# Nanobody recognition of a FeoA-like domain

The target is the ferrous iron transporter FeoA-like domain-containing protein.

Target sequence: MKTLKDVKCGESVKVVKLHGQGAIKRRFMDMGITKGTEVYIRKVAPLGDPVEINVRGYELSLRKEDALMIEVD

Starting nanobody, numbered sequentially along the chain: QVQLQESGGGLVQAGGSLRLSCAASGRIDSTYSMGWFRQAPGKEREFVAAIFLRDGGTYDADSVKGRFAISRDNAKNTVYLQMNSLKPEDTAVYYCAALDFSVITTNARFYDYWGQGTQVTVSS

Structure prediction before any mutation:
């Protein structure tokens, strides 16, 4: 399974599935992390956390554990 | 419920410095992120900088990178915005915002709590 954590800085990918459950999953879906959405990896911090992405024209900086839950193509 | 109170705004000459403070009270914990937005007359709110309360990781807008620095004092649930090398285009009302989620985003619509704002005016 390829996740957002595996994508190199400067690459774009499409979301296949957001794993997990409950409020955290719902919040990410509200923020545009949904199947088919294009995500651009702007920067990854030295330890892989946080990950800075662009989605739908705005920036998100998210934690490594959340990036691992976002399956991409 | 979270309440945010900004302080530290004022009038400063170009090239000068100011430090803004945002004190948070209520039910706030390490799962929040906090940050600053600004709004100049006739413009939309613009992201400035934000910090994860979990570990102090930060994200700064490109327009202020190298000039502004966000920091925090965990003991008091207070974040600061140190603004150096100020320019007239930094003139705006600066708003503190908090998000009940360990994410930083440049999109103001996702932030759950807002302060009333503090005016920063940079004269040439």
């Amino acid at each position: 399974m390829k996740t957002l954590k595996d994508v190199k800085c400067g690459e774009s990918v499409k979301v296949v599935k957001l794993h997990g459950q409950g409020a955290i999953k719902r919040r990410f879906m509200d923020m545009g992390i949904t199947k088919g959405t294009e995500v651009y990896i702007r920067k990854v911090a030295p330890l892989g956390d946080p990950v800075e992405i662009n989605v739908r024209g705005y920036e998100l900086s998210l934690r490594k554990e959340d990036a691992l839950m976002i399956e991409v193509d | 419920q979270v309440q945010l109170q900004e302080s530290g705004g004022g009038l400063v000459q170009a090239g000068g410095s100011l430090r803004l403070s945002c004190a948070a009270s209520g039910r706030i914990d390490s799962t929040y992120s906090m940050g600053w937005f600004r709004q100049a007359p006739g413009k939309e709110r613009e992201f400035v900088a934000a910090i994860f309360l979990r570990d102090g990781g930060t994200y700064d807008a490109d327009s202020v990178k190298g000039r502004f620095a966000i920091s925090r004092d965990n003991a008091k649930n207070t974040v600061y915005l140190q603004m150096n090398s100020l320019k007239p285009e930094d003139t705006a009302v600066y708003y503190c915002a908090a998000l009940d989620f360990s994410v930083i985003t440049t999109n103001a619509r996702f932030y759950d709590y807002w302060g009333q704002g503090t005016q920063v005016t940079v004269s040439s």

All structures and binding effects described here are computed, not measured.

## 1. F to Y at position 52

The binder's F52, in CDR2, rests against target P50, S61 and R63. With tyrosine here, predicted binding is reduced, and the starting design remains the current lead. Y52 hydrogen-bonds to the side chain and backbone of S61 but leaves P50. The new bonds may not repay the lost packing and the cost of taking a hydroxyl out of water.

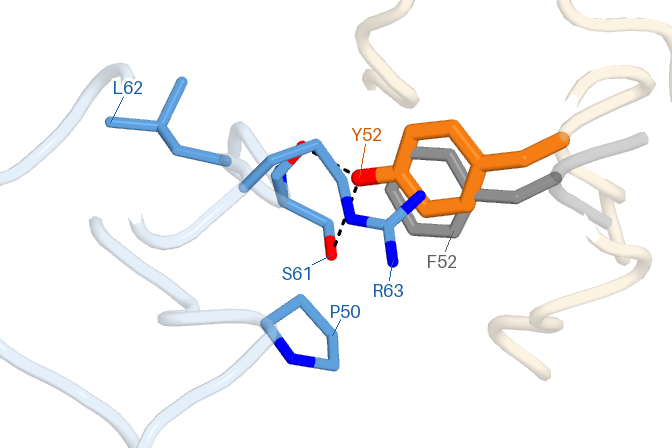
F to Y at position 52 beside target P50, S61 and R63, with the old side chain gray, the new one orange and target residues blue. Throughout, dashed lines are the polar contacts of just the one model drawn; only those that persist from model to model count as bonds in the text.

## 2. D to W at position 55, F to M at position 110

In CDR2, D55 forms a salt bridge with target R63; in CDR3, F110 packs against target D30, M31 and Y58. The modelled interface deteriorates sharply. W55 merely lies against R63, M110 gains a backbone hydrogen bond to target R27 but loses Y58, and binder R54 loses its salt bridge to target D49. The missing charge pairs are a plausible cause, though the mutations cannot be judged separately.

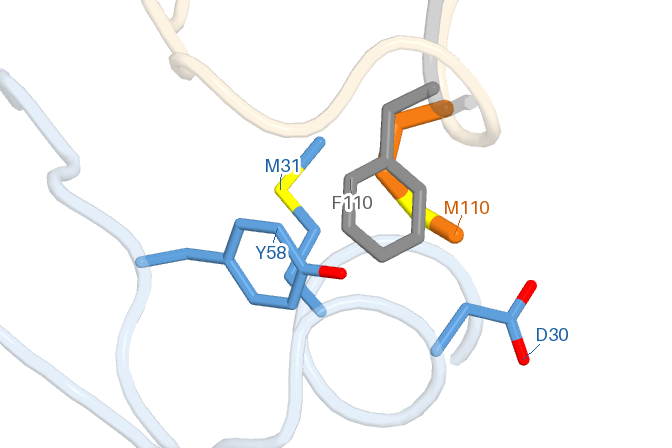
F to M at position 110, with target D30, M31 and Y58.

## 3. F to W at position 52, N to R at position 107

Binder F52 contacts target P50, S61 and R63, while N107 in CDR3 leans on target Y58. This design ranks lower than the current lead. Both larger residues keep those partners, but binder R54 loses its bridge to target D49, and binder L99 leaves target M31. Added bulk at either position may be disturbing neighbouring contacts.

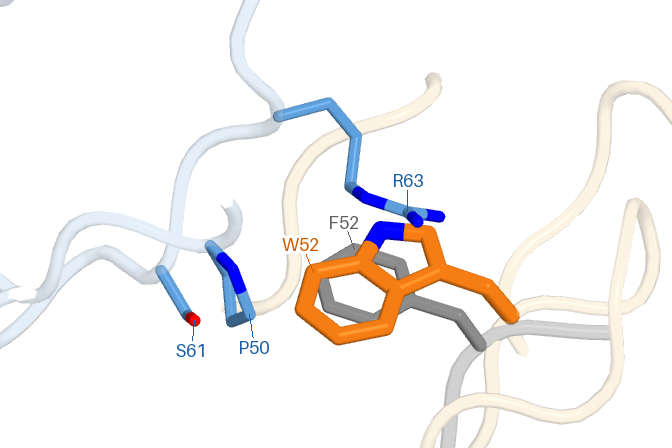
F to W at position 52, with target P50, S61 and R63.

## 4. S to D at position 102

S102 in CDR3 only grazes target R63 and D66. Aspartate is expected to enhance affinity, and this design becomes the current lead. D102 packs against R63 and forms a salt bridge with it. The gain probably comes from giving this loop arginine a second acidic partner alongside binder D55.

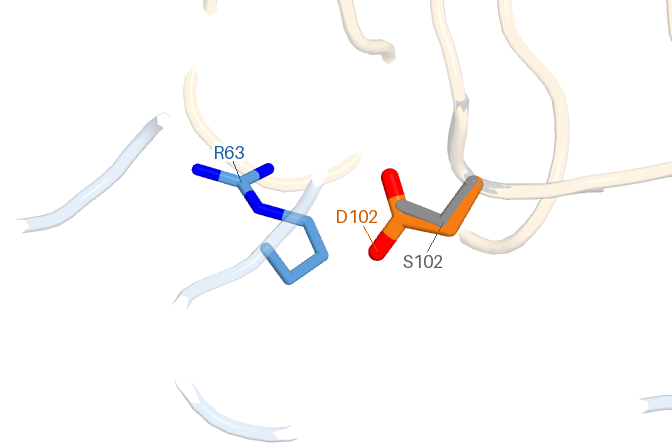
S to D at position 102, with target R63.

## 5. T to S at position 105

T105 in CDR3 hydrogen-bonds to the backbone of E59, on a target strand. The serine design comes out behind in the prediction. S105 keeps the bond, so the loss likely reflects the missing methyl group, which can fill space and restrain the loop's shape.

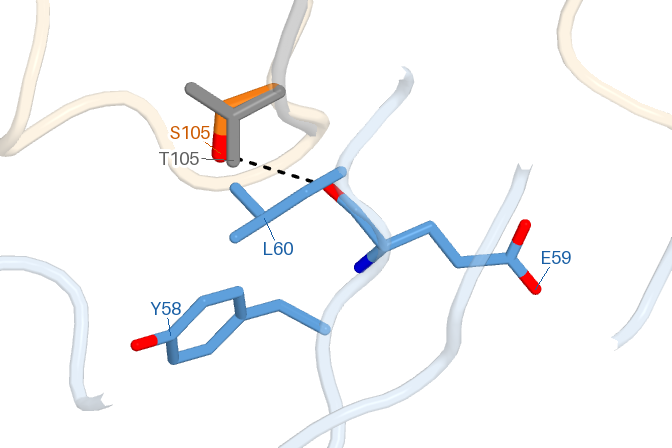
T to S at position 105, with target Y58, E59 and L60.

## 6. R to H at position 54

R54 in CDR2 forms salt bridges with target D49 and E65, while lying against the like-charged R63. Predicted binding is greatly reduced by histidine. H54 makes neither bridge and hardly reaches R63. Shorter and mostly uncharged, it apparently cannot replace an arginine that spans two acids.

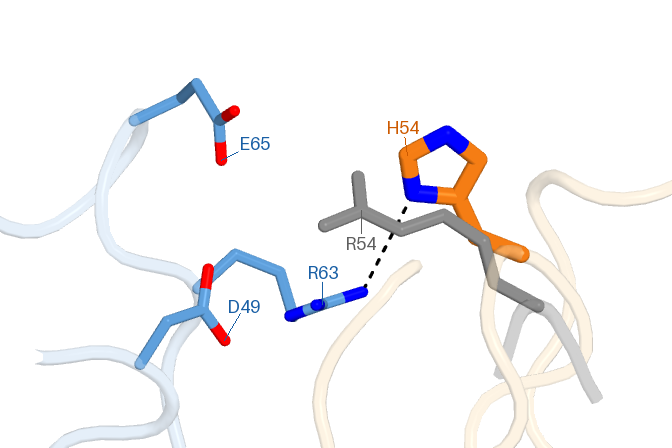
R to H at position 54, with target D49, R63 and E65.

## 7. F to M at position 101

F101 in CDR3 sits against the target's helical residues I24, R27, F28 and M31. With methionine the modelled interface improves, giving a new current lead. M101 keeps all but I24, and binder V103 gains target L62, although binder D100 loses a backbone hydrogen bond to R27. A flexible chain may fit this largely nonpolar patch better than a rigid ring, but the contacts alone do not explain the gain.

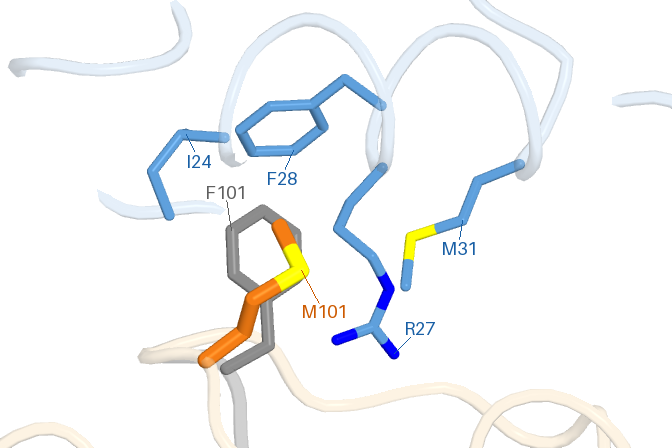
F to M at position 101, with target I24, R27, F28 and M31.

## 8. F to Y at position 52

Binder F52 still touches target P50, S61 and R63, now in a lead carrying D102 and M101. Predicted binding is essentially unchanged, and the mutation is not kept. Y52 makes both hydrogen bonds to S61 and this time retains P50, which may be why the penalty of design 1 disappears.

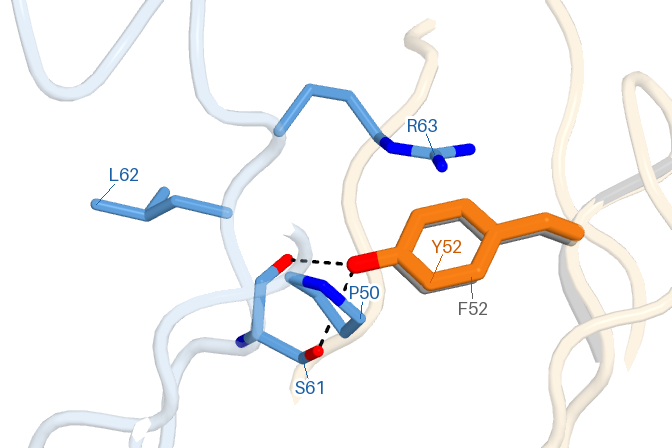
F to Y at position 52, with target P50, S61, L62 and R63.

## 9. N to S at position 107

Binder N107 packs against target Y58. The serine design ranks about level with the current lead, which stays in place. S107 makes the same contact, suggesting that the amide adds nothing special.

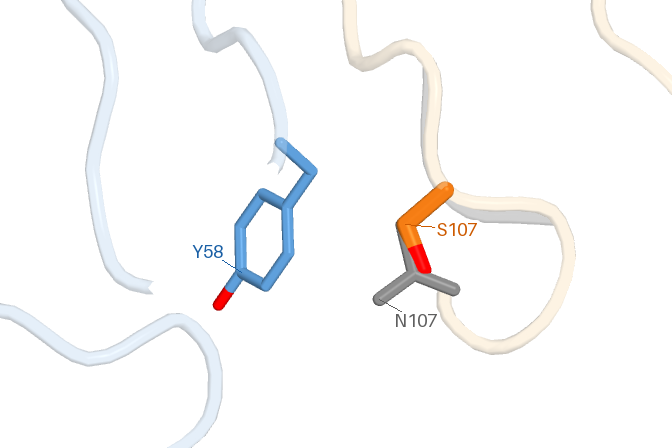
N to S at position 107, with target Y58.

## 10. F to Y at position 52, G to I at position 57

Binder F52 lies against target P50, S61 and R63, whereas G57, also in CDR2, has no steady contact. The pair comes out ahead in the prediction, and both mutations enter the current lead. Y52 adds its hydrogen bonds to S61, and I57 packs onto P50. Since tyrosine alone was neutral in the same background, the gain probably comes from isoleucine covering the nonpolar proline ring, by itself or in concert with Y52.

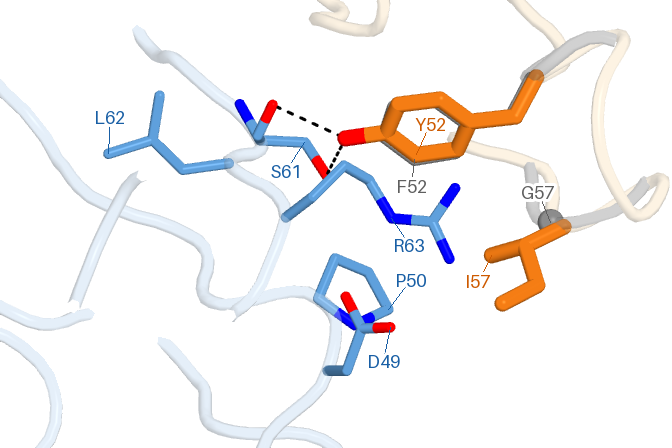
F to Y at position 52 and G to I at position 57, with target D49, P50, S61 and R63.

## 11. Y to H at position 52

Binder Y52 packs against target P50, S61 and R63 and hydrogen-bonds twice to S61. Histidine leaves predicted binding about the same, and tyrosine stays. H52 keeps one bond and the packing on S61 and R63. A smaller ring may suffice now that binder I57 covers P50.

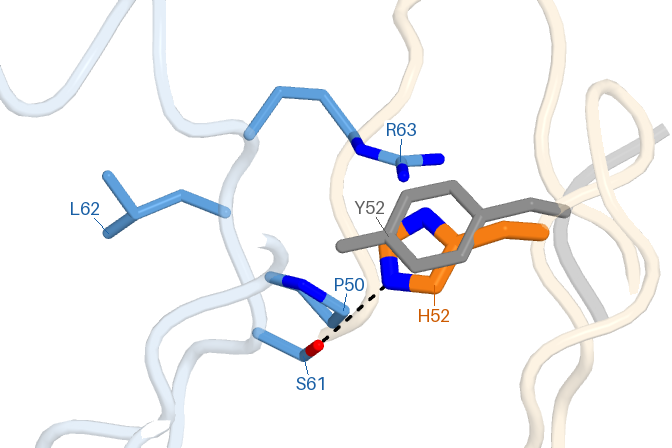
Y to H at position 52, with target P50, S61 and R63.

## 12. I to V at position 57

Binder I57 rests on target P50. The prediction hardly distinguishes the valine design from the current lead, which is retained. V57 also reaches P50, so isoleucine's extra carbon appears dispensable.

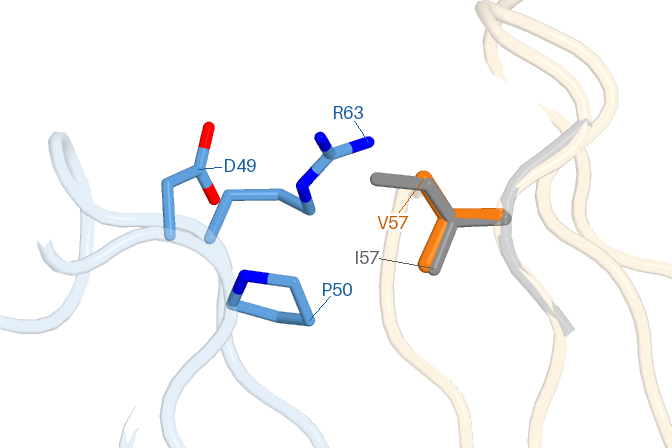
I to V at position 57, with target D49, P50 and R63.

## 13. T to L at position 106

T106 in CDR3 packs against target E59 and bonds to its backbone through both main chain and side chain. Leucine is expected to reduce affinity. L106 keeps the main-chain bond and the packing but has no hydroxyl for the second bond, the likely source of the loss. Binder Y59 also stops packing against target E59.

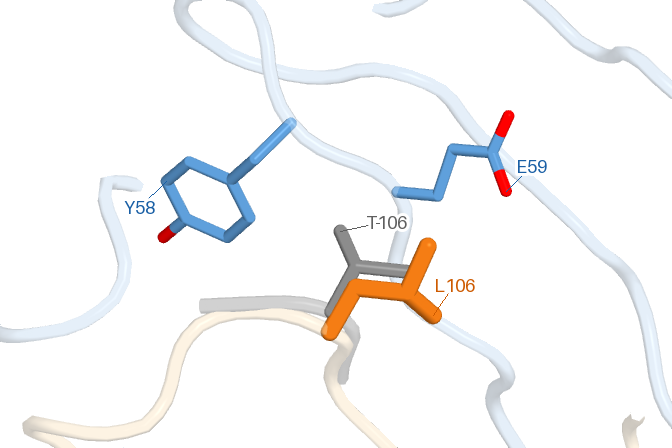
T to L at position 106, with target Y58 and E59.

## 14. T to V at position 105

Binder T105 offers its hydroxyl to the backbone of target E59. With valine, predicted binding holds steady and the current lead stands. V105 trades the bond for packing against target Y58 and L60. Set beside serine's poorer result, this suggests that the branched shape matters more than the hydroxyl.

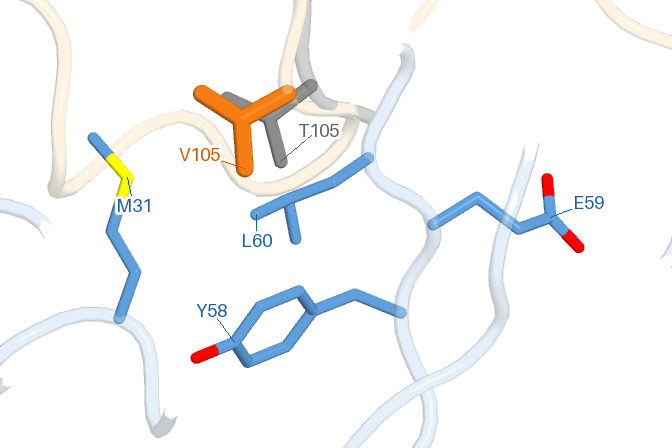
T to V at position 105, with target Y58, E59 and L60.

## 15. I to Q at position 104

I104 in CDR3 pairs with target S61 through a main-chain hydrogen bond. The modelled interface deteriorates with glutamine. Q104 keeps the bond and even adds packing on S61, so the contacts do not account for the result. Isoleucine's preference for an extended backbone may help hold the pairing.

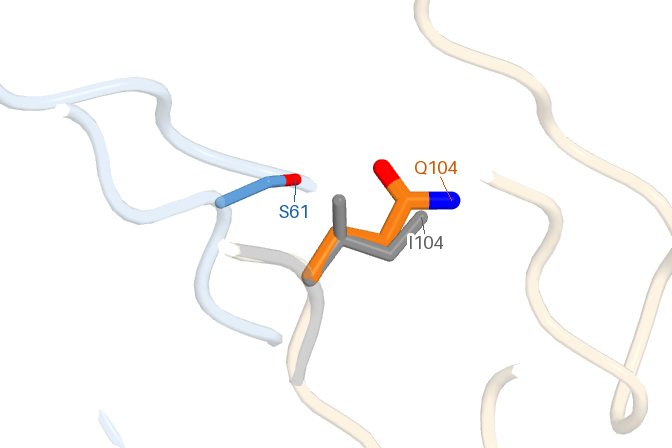
I to Q at position 104, with target S61.

## 16. V to T at position 103

V103 in CDR3 packs against target F28 and L62. The threonine design ranks roughly equal to the current lead and is not adopted. T103 only brushes these residues, along with target S61 and D66, so close nonpolar packing here seems to contribute modestly at most.

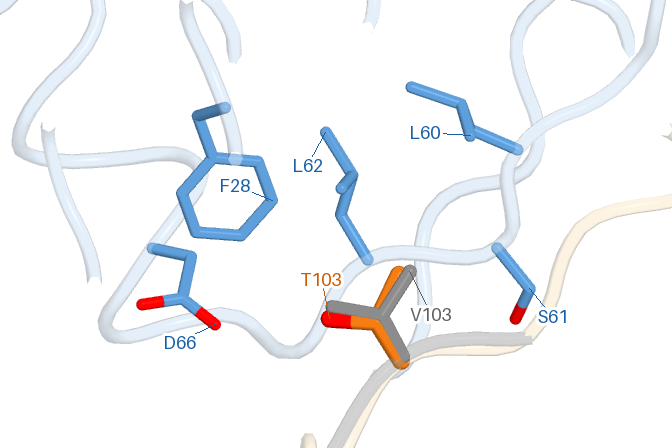
V to T at position 103, with target F28, S61, L62 and D66.

## 17. Y to L at position 52, M to I at position 101

Binder Y52 engages target P50, S61 and R63, while M101 contacts target I24, R27, F28 and M31. This design falls far behind in the prediction. The model finds no reliable placement for the binder, so new contacts cannot be assigned. Losing the ring at 52, adding a branch at 101, or both could be responsible.

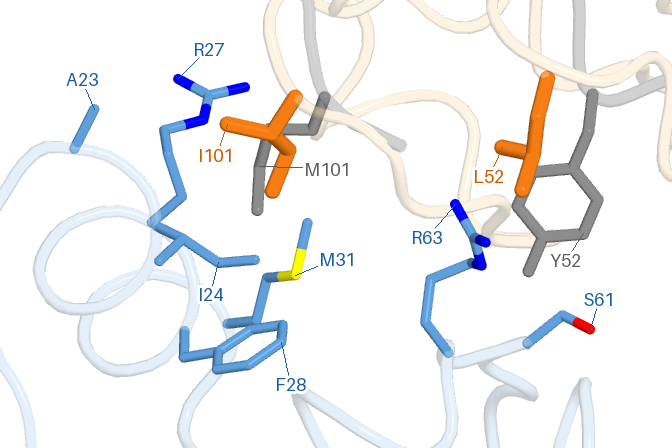
Y to L at position 52 and M to I at position 101, with target I24, R27, F28, M31, S61 and R63.

## 18. F to I at position 110

Binder F110 packs against target D30, M31 and Y58, and its backbone bonds to target R27. Predicted binding is little changed by isoleucine, and phenylalanine stays. I110 keeps everything except Y58. The ring thus seems optional, hinting that the mutation at 55 was the costlier one in design 2.

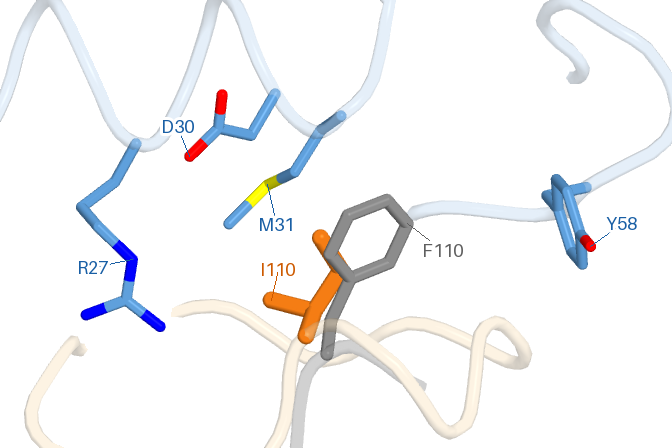
F to I at position 110, with target R27, D30, M31 and Y58.

## 19. Y to I at position 59

Binder Y59, in CDR2, hydrogen-bonds to target R42 and E59 and packs against target E52, E59 and S61. The isoleucine design ranks about the same, leaving the current lead in place. I59 retains only the packing on E52 and S61. The lost bonds may be worth little because water can satisfy those charged groups instead.

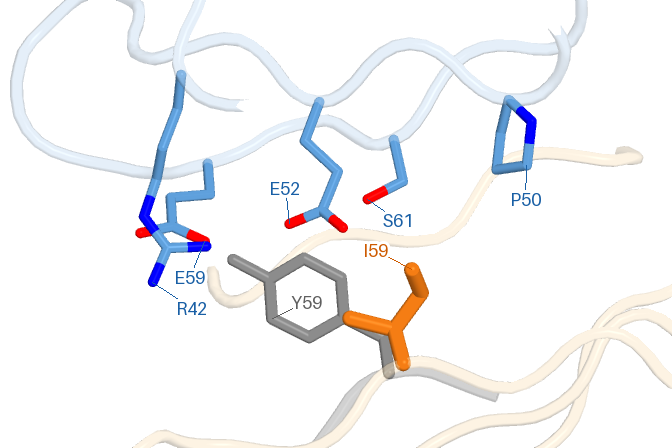
Y to I at position 59, with target R42, E52, E59 and S61.

## What the target asks of a binder

The best design overall is design 10, which carries Y52, I57, M101 and D102. It ranks far higher than the start, with a confidently predicted interface.

Final sequence: QVQLQESGGGLVQAGGSLRLSCAASGRIDSTYSMGWFRQAPGKEREFVAAIYLRDGITYDADSVKGRFAISRDNAKNTVYLQMNSLKPEDTAVYYCAALDMDVITTNARFYDYWGQGTQVTVSS

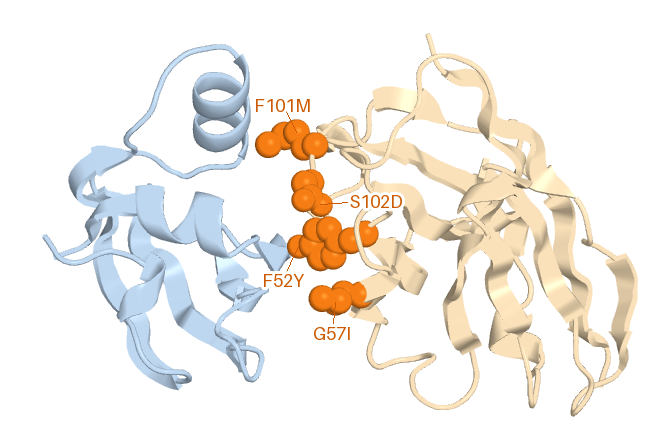
The final complex, with the target pale blue, the binder pale orange and the side chains that differ from the start as orange spheres.

The predictions favor complementary charges around target R63: a long, positive arginine at binder position 54 to reach target D49 and E65, and aspartate at 102, alongside D55, to pair with R63. Nearby, they favor covering target P50 with isoleucine or valine at 57, accompanied by a ring such as tyrosine or histidine at 52.

Along the target strand from E59 to S61, the modelled interface relies on backbone hydrogen bonds from binder positions 104 to 106. Side chains that branch close to the backbone fare best: isoleucine at 104, threonine or valine at 105, and threonine, with its bonding hydroxyl, at 106. Against the helical patch around target F28 and M31, flexible methionine at 101 is preferred to phenylalanine. Positions 59, 103, 107 and 110 each tolerate a substitution.

The predictions argue against giving up the salt bridges at 54, trimming 105 to serine, or placing glutamine at 104 or leucine at 106. They also disfavor the pairs W55 with M110, W52 with R107, and L52 with I101, though no member of these pairs was tested alone.